Predicted effects of interface mutations in an antibody Fv against a cyanovirin-N domain protein

A single lysine in a β-strand was the only positively charged residue in the patch studied here. Around it lay loops rich in serine, asparagine and tyrosine, with one aspartate on the far side. The patch belongs to a cyanovirin-N domain-containing protein from leotiomyceta, and the binder was an antibody Fv made of a heavy chain (H:) and a light chain (L:). Structures and binding effects alike were computed estimates, and only experiments could confirm them.

Target sequence: MHFATTLFAAVLALLPSVQAEIPSGNWMQLDCYVGYVYKDGQLLDTNHNLHYDWQLTAQACNNNYASSVAKYSIGRGRCIAYTSDGLNGADWWENCKKQAQNGWYDVDRITGDVVINGSPYKAYDAEGRGY

Starting binder sequence: VH: DVQLQESGPSLVKPSQTLSLTCSVTGDSVTSNLWSWIRKFPGNRLEYMGFVDPYGDTDYNPSLKSRISITRDTSKNQYYLDLNSVTTEDTATYYCANGGLDYWGQGTLVTVSA VL: DIVLTQSPATLSVTPGNSVSLSCRASQSVSSLLHWYQQKSHESPRLLIKYASTLHSGIPSRFSGSGSGTDFTLSINSVETEDFGMYFCQQLRSSPTTFGGGTKLEIK

Predicted structure:
Amino acid sequence: MHFATTLFAAVLALLPSVQAEIPSGNWMQLDCYVGYVYKDGQLLDTNHNLHYDWQLTAQACNNNYASSVAKYSIGRGRCIAYTSDGLNGADWWENCKKQAQNGWYDVDRITGDVVINGSPYKAYDAEGRGY
Amino acid sequence: DVQLQESGPSLVKPSQTLSLTCSVTGDSVTSNLWSWIRKFPGNRLEYMGFVDPYGDTDYNPSLKSRISITRDTSKNQYYLDLNSVTTEDTATYYCANGGLDYWGQGTLVTVSA
Amino acid sequence: DIVLTQSPATLSVTPGNSVSLSCRASQSVSSLLHWYQQKSHESPRLLIKYASTLHSGIPSRFSGSGSGTDFTLSINSVETEDFGMYFCQQLRSSPTTFGGGTKLEIK
């Protein structure tokens, strides 16, 4: 239901195949992409194409790993692993999806603190990517 | 390859500040998380805290306001200061990266009158 | 803080035999658990990452299993260089914490 799949199908027929895949293996840098974002029961994002969200990325990162293991880097816009082996990409995909389903909040860009200012953002679609 | 080396005094008196240096080679103190861990007599390990690439710190609540981790980017070193030590702070102190896959050799610090 | 309980505290084994070491977490850590070896007068050495992934350069006689709260480190055909302390570490929640260790000693 949360798929403007008709529009996707039309666009994809005219472009090289673009696939969102669960990132297999381990990655040193990771981020989250979302579509159909809503807050307070109102759809804020009608774009059916998934797009990067830095605040979801930060919260998916900081809520799922001890801070000494991985942290969101404002400068890089990604969750940065500090282990030599990186983070499991399939786990990261699930972290993005669960965080988007449970909700996320604004983040203070300077302090990195979560700013709770009402209902959380949520999204119908989310995925994780590794680099 | 990353290498870490602790240095500092092996004996500190109670109520003084324990100060240690970690020298880092093979990586920059501005491009990783850098940690301190200690091992007490009896083999208990305690994660103490870190300094991140932006100079921000996060400390184990068990150490509260006694701990300070700083860095000197020109020397590629980072430091531990632990204030108001007691005999219970006697331990082997290790420096390590954030994920603890690279460790220094460790330095024993004894707190004794 | 998440408490990791390792058992047994001491394990005596004759070289060539196999052993299993237990680590139990006070709450789920998913698979975010590492295992370390520490021999006398050395720093810890990472053995197993994320419950079951063998770290580069570690002999294949070491393996790990488990998820959630119950984890096992297995050593098949213990060798004389394997004696020492073994620690688990959880990476799920700050502060990261360690188990109390298992001493592996010659029988």

Residues were numbered sequentially along each chain, and binder residues carry the prefix H: or L:. The lysine is target Lys71 and the aspartate is target Asp85. In the starting model, H:Phe50 packed on Lys71 and on the neighbouring Ser67 and Ser68, while L:Lys49 formed a salt bridge with Asp85. H:Leu33 packed on Ser68 and Tyr82, and the third light-chain loop lay along target residues 63 to 69. Each mutant below was built on the running best and compared with it.

The first mutant carried L:Tyr50Phe, in the second light-chain loop. The tyrosine side chain had hydrogen-bonded to target Thr83 and to the backbone of Gly86. In the event of this mutation, affinity for the target was predicted to increase, by a large margin, and the mutant became the running best. The phenylalanine packed on Thr83 and Leu87 instead. Two hydrogen bonds were thus exchanged for nonpolar contact, which probably suited Leu87.

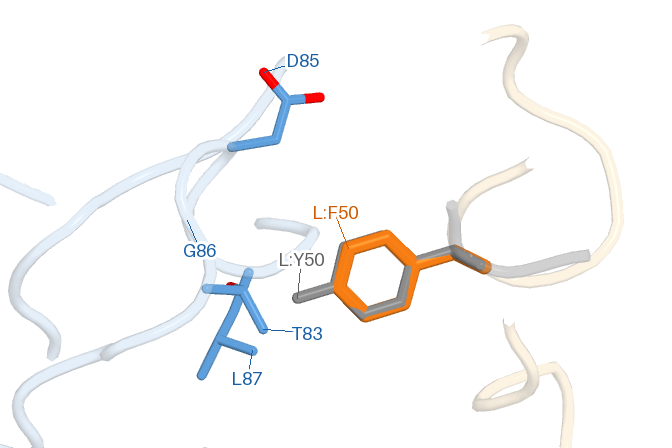
L:Tyr50Phe beside target Thr83, Asp85, Gly86 and Leu87, with the old side chain in gray, the new one in orange and the target's residues in blue. Here and below, any dashes link polar atoms that lie close in one sampled model; the discussion ignores those that don't recur across predictions.

The next mutant combined H:Phe50Asp, L:Lys49Tyr and L:Phe50Tyr. H:Phe50 had packed on Ser67, Ser68 and Lys71, L:Lys49 had packed on and paired with Asp85, and L:Phe50 had covered Thr83 and Leu87. It was this triple mutant whose binding was assessed, and that binding was predicted to be far weaker than that of the running best, which was kept. H:Asp50 made only slight contact with its three old neighbours. L:Tyr49 still packed on Asp85 but without the salt bridge, and L:Tyr50 recovered the hydrogen bonds to Thr83 and the Gly86 backbone. Loss of aromatic bulk and of a charge pair may both have contributed, but the mutant does not separate them.

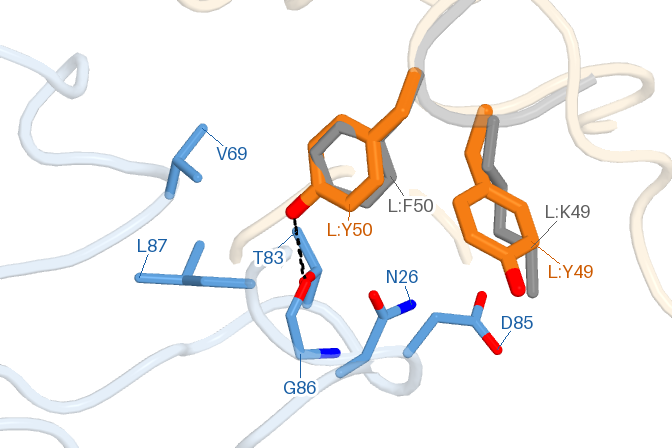
L:Phe50Tyr and L:Lys49Tyr, with target Thr83, Asp85, Gly86 and Leu87 among the residues drawn.

Two mutations in the second heavy-chain loop followed, H:Pro53Ile and H:Asp58Lys. The proline had packed on target Tyr82, and the aspartate had hydrogen-bonded to Ser67. Once the two were adopted, the binder was predicted to bind the target more loosely, so the running best stayed. H:Ile53 came only lightly against Arg76 and Tyr82, and H:Lys58 had little more than a grazing contact with Ser67. The new lysine also brought positive charge to the side of the interface that holds Lys71, a likely but unproven handicap.

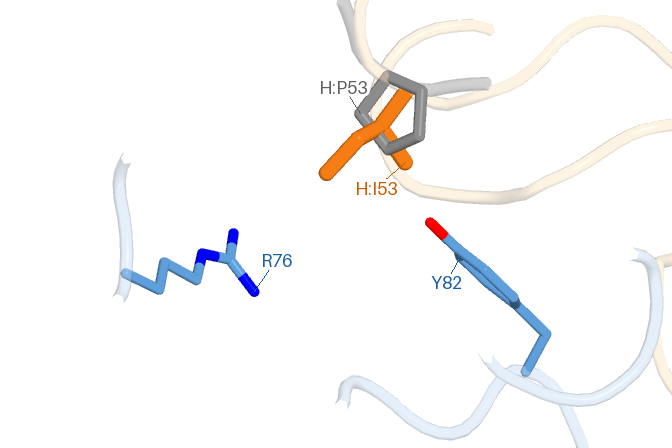
H:Pro53Ile beside target Arg76 and Tyr82.

H:Leu33Thr and L:Leu91Val were then tested together. H:Leu33, in the first heavy-chain loop, had packed on Ser68 and Tyr82. L:Leu91, in the third light-chain loop, had packed on Val69 and shared a backbone-to-backbone hydrogen bond with Ala66. Summed up in a word, the predicted effect on binding was worse, and by a wide margin; the running best was unchanged. The modelled complex was too uncertain for new contacts to be read. Both mutations shortened a nonpolar side chain, which may have cost packing, though neither can be blamed alone.

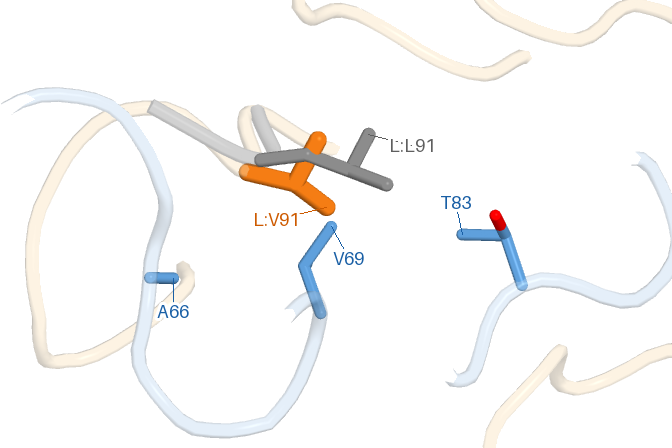
L:Leu91Val laid onto the earlier design's pose, beside target Ala66, Val69 and Thr83.

L:Ser93Arg was made alone. This serine, also in the third light-chain loop, had made only marginal contact with target Ala66. In the event of this mutation, affinity was predicted to stay about where it was, and the running best was not replaced. The arginine made slight contact with Asn63 and Ala66. Its extra length apparently found no firm partner, which would fit the flat result.

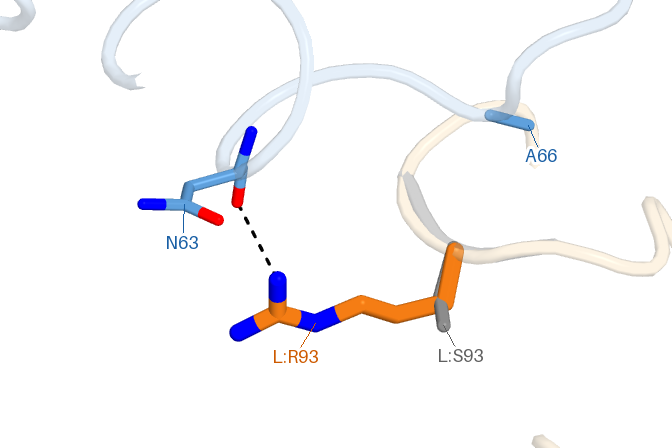
L:Ser93Arg beside target Asn63 and Ala66.

The following mutant paired H:Gly99Met with L:Phe50Asn. H:Gly99, in the third heavy-chain loop, had shared a backbone-to-backbone hydrogen bond with Tyr82, and L:Phe50 had packed on Thr83 and Leu87. Assessed together, the pair gave predicted binding far weaker than that of the running best, which was retained. No trustworthy arrangement of the complex emerged, so the new contacts are unknown. Methionine is much bulkier than glycine, and asparagine is polar where a nonpolar ring had been; either change could have been harmful.

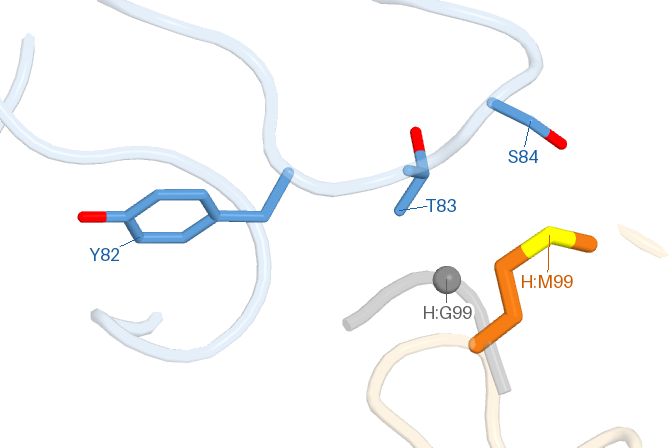
H:Gly99Met beside target Tyr82, Thr83 and Ser84.

H:Gly98Gln changed the neighbouring glycine by itself. H:Gly98 had lain lightly against Ser68 and Tyr82. Once the glutamine was adopted, the binder was predicted to bind the target much more loosely, and the running best stood. The new side chain did pack on Tyr82 and hydrogen-bond to its backbone. Elsewhere, however, H:Gly99 lost its backbone hydrogen bond with Tyr82, H:Pro53 lost its packing there, and H:Phe50 no longer packed on Lys71. The large polar side chain probably gained its own contacts at the expense of its neighbours'.

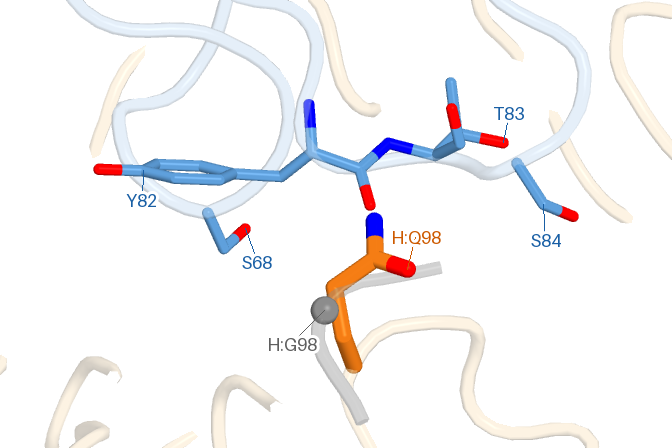
H:Gly98Gln beside target Ser68, Tyr82, Thr83 and Ser84.

A triple mutant then brought together H:Gly98Val, L:Phe50Trp and L:Ser93Arg. Before it, H:Gly98 had touched Ser68 and Tyr82 lightly, L:Phe50 had packed on Thr83 and Leu87, and L:Ser93 had made slight contact with Ala66. In a word, the predicted effect on binding was better, and all three mutations were carried forward in a new running best. H:Val98 packed on Ser68, L:Trp50 hydrogen-bonded to Asp85, and L:Arg93 hydrogen-bonded to the backbone of Asn63. H:Asp58 gained a salt bridge with Lys71, while H:Asp52 lost one. Tryptophan offers both a large ring and a polar group, which may suit a spot beside Asp85, but the gain belongs to the set. L:Ser93Arg alone had changed little on the earlier background.

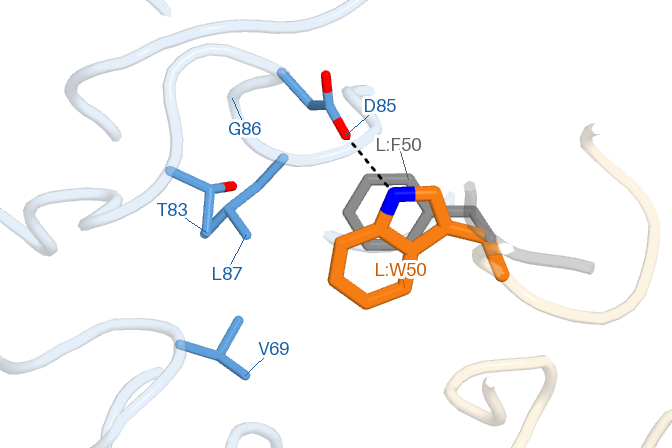
L:Phe50Trp, with target Val69, Thr83, Asp85, Gly86 and Leu87 drawn.

L:Thr96Arg was a single mutation near the end of the third light-chain loop, where the threonine had made slight contact with Ala66 and Ser68. In the event of this mutation, affinity was predicted to decrease sharply, and the running best was kept. The arginine packed on Ala66 and Val69 and hydrogen-bonded to Ser68. More contacts thus accompanied a worse prediction, and the contacts do not explain it; the cost of fitting a long, charged side chain is one possibility.

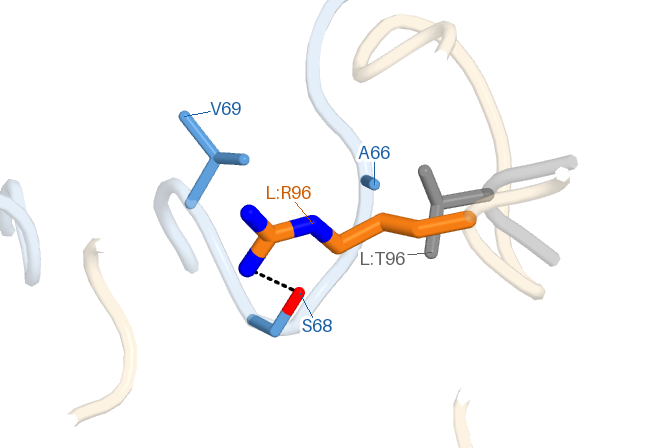
L:Thr96Arg beside target Ala66, Ser68 and Val69.

H:Tyr54Arg and L:Arg92Lys came next. H:Tyr54 had only brushed target Arg76. L:Arg92 had packed on and hydrogen-bonded to Asn64, and its backbone had hydrogen-bonded with those of Tyr65 and Ala66. The double mutant's binding was predicted to be stronger than that of the running best, and both mutations were carried forward. L:Lys92 kept every one of the arginine's listed contacts, whereas H:Arg54 had no lasting contact with the target. The contacts therefore do not account for the gain, nor does the pair show which mutation mattered.

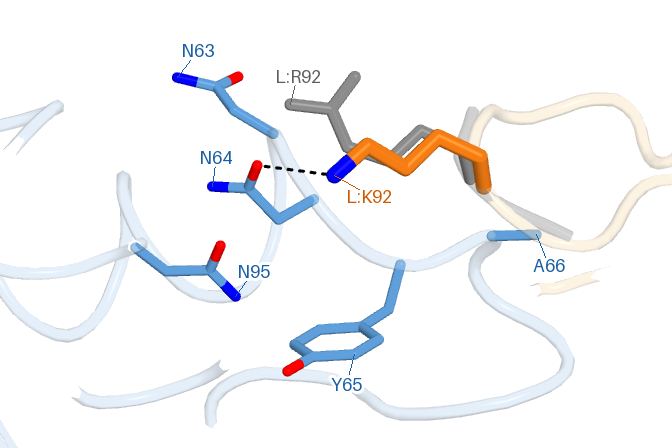
L:Arg92Lys, with target Asn63, Asn64, Tyr65, Ala66 and Asn95 drawn.

Three mutations were then combined: H:Leu33Trp, L:Leu91Val and L:Ser94Tyr. H:Leu33 now packed on Tyr82 alone, L:Leu91 held Ala66 through its backbone and packed on Val69, and L:Ser94 hydrogen-bonded to both the side chain and the backbone of Ser67. With all three adopted, the binder was predicted to bind the target far more loosely, and the running best remained. The complex could not be modelled reliably enough to list new contacts. Replacing a small serine with a bulky tyrosine may have disturbed the hydrogen bonds to Ser67, but any of the three could be at fault.

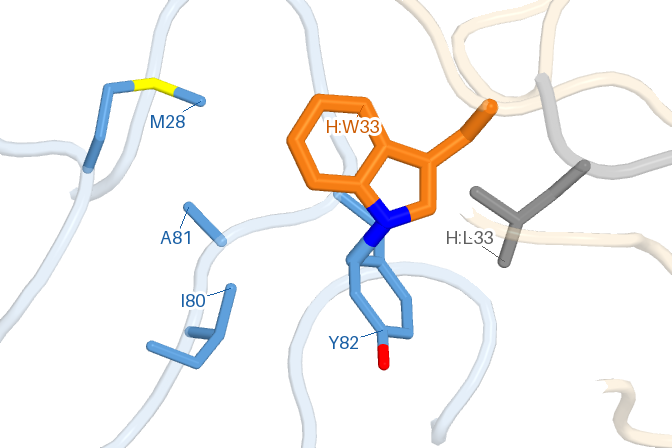
H:Leu33Trp, with target Met28, Ile80, Ala81 and Tyr82 drawn.

H:Leu33Trp returned in a mutant that also carried L:Trp50Leu. H:Leu33 had packed on Tyr82, while L:Trp50 packed on Val69 and hydrogen-bonded to Asp85. The one-word summary of predicted binding was worse, again by a wide margin, and neither mutation was kept. H:Trp33 still packed on Tyr82, but L:Leu50 had no lasting contact with the target. Leucine has neither the aromatic ring nor the polar group of tryptophan, so the losses at position 50 were probably a large part of the decline.

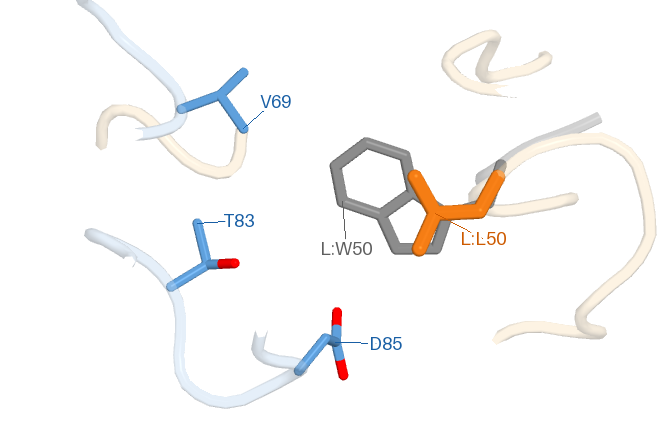
L:Trp50Leu beside target Val69, Thr83 and Asp85.

H:Phe50Ile and L:Trp50His altered both positions numbered 50. The phenylalanine had packed on Ser67, Ser68 and Tyr82, and the tryptophan on Val69, with its hydrogen bond to Asp85. In the event of these mutations, affinity was predicted to decrease greatly, and the running best held. The model gave no dependable view of the new interface. Both replacements were smaller than the aromatic residues they displaced, so lost packing is a reasonable inference.

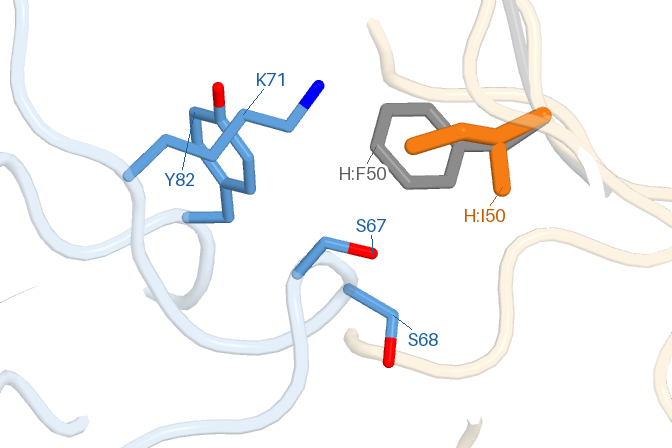
H:Phe50Ile laid onto the earlier design's pose, beside target Ser67, Ser68, Lys71 and Tyr82.

The next mutant joined H:Asp58Tyr, L:Leu32Ser and L:Arg93His. H:Asp58 had hydrogen-bonded to Ser67 and formed a salt bridge with Lys71, L:Leu32 had packed on Tyr65, and L:Arg93 had lain loosely by Asn63 and Ala66. Predicted binding for this mutant was far weaker than that of the running best, which was not replaced. Its contacts could not be assigned with any confidence. Tyrosine cannot supply the negative charge that had faced Lys71, and serine offers little nonpolar surface to Tyr65; both are plausible causes.

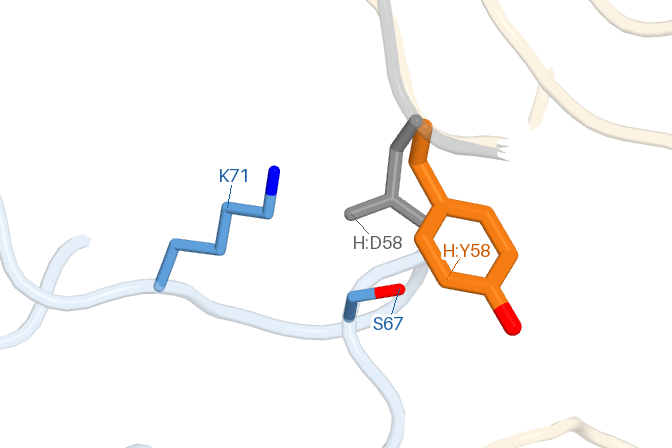
H:Asp58Tyr laid onto the earlier design's pose, beside target Ser67 and Lys71.

H:Leu33Asp and H:Gly99Ala were tested as a pair. The leucine had packed on Tyr82, and the glycine had made slight contact with Thr83. With both in place, the binder was predicted to bind the target more loosely, and the running best stayed. H:Asp33 kept only a faint contact with Tyr82, and H:Ala99 sat much as the glycine had. Exchanging a nonpolar side chain for a charged one at position 33 was the likelier cause.

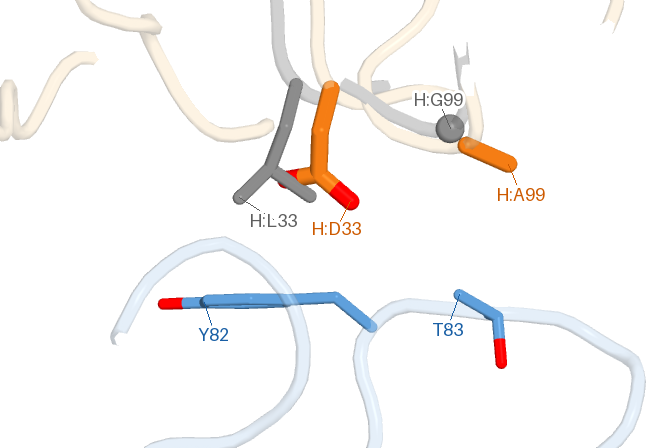
H:Leu33Asp and H:Gly99Ala beside target Tyr82 and Thr83.

A further mutant carried H:Arg54Tyr, L:Trp50Tyr and L:Arg93Ser. H:Arg54 had no lasting target contact, L:Trp50 packed on Val69 and hydrogen-bonded to Asp85, and L:Arg93 lay lightly against Asn63 and Ala66. In a word, predicted binding was worse, and the mutations were dropped. H:Tyr54 also lacked a steady contact, L:Ser93 only grazed Ala66, and L:Tyr50 packed on Asp85 without the hydrogen bond or the packing on Val69. That loss at position 50 offers the clearest, though unisolated, explanation.

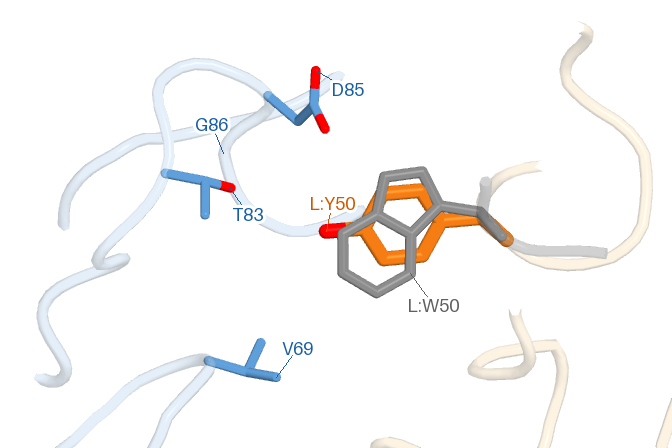
L:Trp50Tyr beside target Val69, Thr83, Asp85 and Gly86.

The overall best was therefore the mutant that introduced H:Tyr54Arg and L:Arg92Lys. Relative to the start it carried H:Tyr54Arg, H:Gly98Val, L:Tyr50Trp, L:Arg92Lys and L:Ser93Arg, and its predicted binding was far stronger.

Final binder sequence: VH: DVQLQESGPSLVKPSQTLSLTCSVTGDSVTSNLWSWIRKFPGNRLEYMGFVDPRGDTDYNPSLKSRISITRDTSKNQYYLDLNSVTTEDTATYYCANVGLDYWGQGTLVTVSA VL: DIVLTQSPATLSVTPGNSVSLSCRASQSVSSLLHWYQQKSHESPRLLIKWASTLHSGIPSRFSGSGSGTDFTLSINSVETEDFGMYFCQQLKRSPTTFGGGTKLEIK

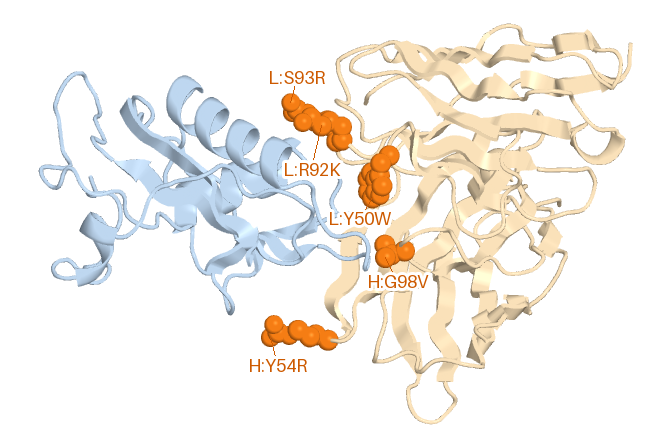
The whole final complex, with the target in pale blue, the binder in pale orange and the side chains that differ from the start as orange spheres.

For this target, the predictions favored a large aromatic residue at L:50, where tryptophan reached both Val69 and Asp85. Phenylalanine beat tyrosine there in a direct comparison; asparagine, leucine and histidine appeared only in combinations that fared far worse. They also favored phenylalanine at H:50 against the serines and Tyr82, and leucine at H:33 against Tyr82, although every replacement at these two positions was tested alongside others. An acidic residue at H:58 suited Lys71 and Ser67, and a basic one at L:49 suited Asp85, with the same reservation.

In the third light-chain loop, the favored pattern was leucine at 91, a long basic residue at 92 to hold Asn64, and a small serine at 94 to hold Ser67. L:93 looked tolerant, since arginine alone changed little. What to avoid was clearest where single mutations spoke: arginine at L:96 and glutamine at H:98 were both predicted to be very costly despite adding contacts. Valine at H:98 was accepted within an improved set, so modest nonpolar bulk may be tolerated there. The broader lesson is that a new contact was worth little in these predictions if it disturbed the packing and charge pairs already in place.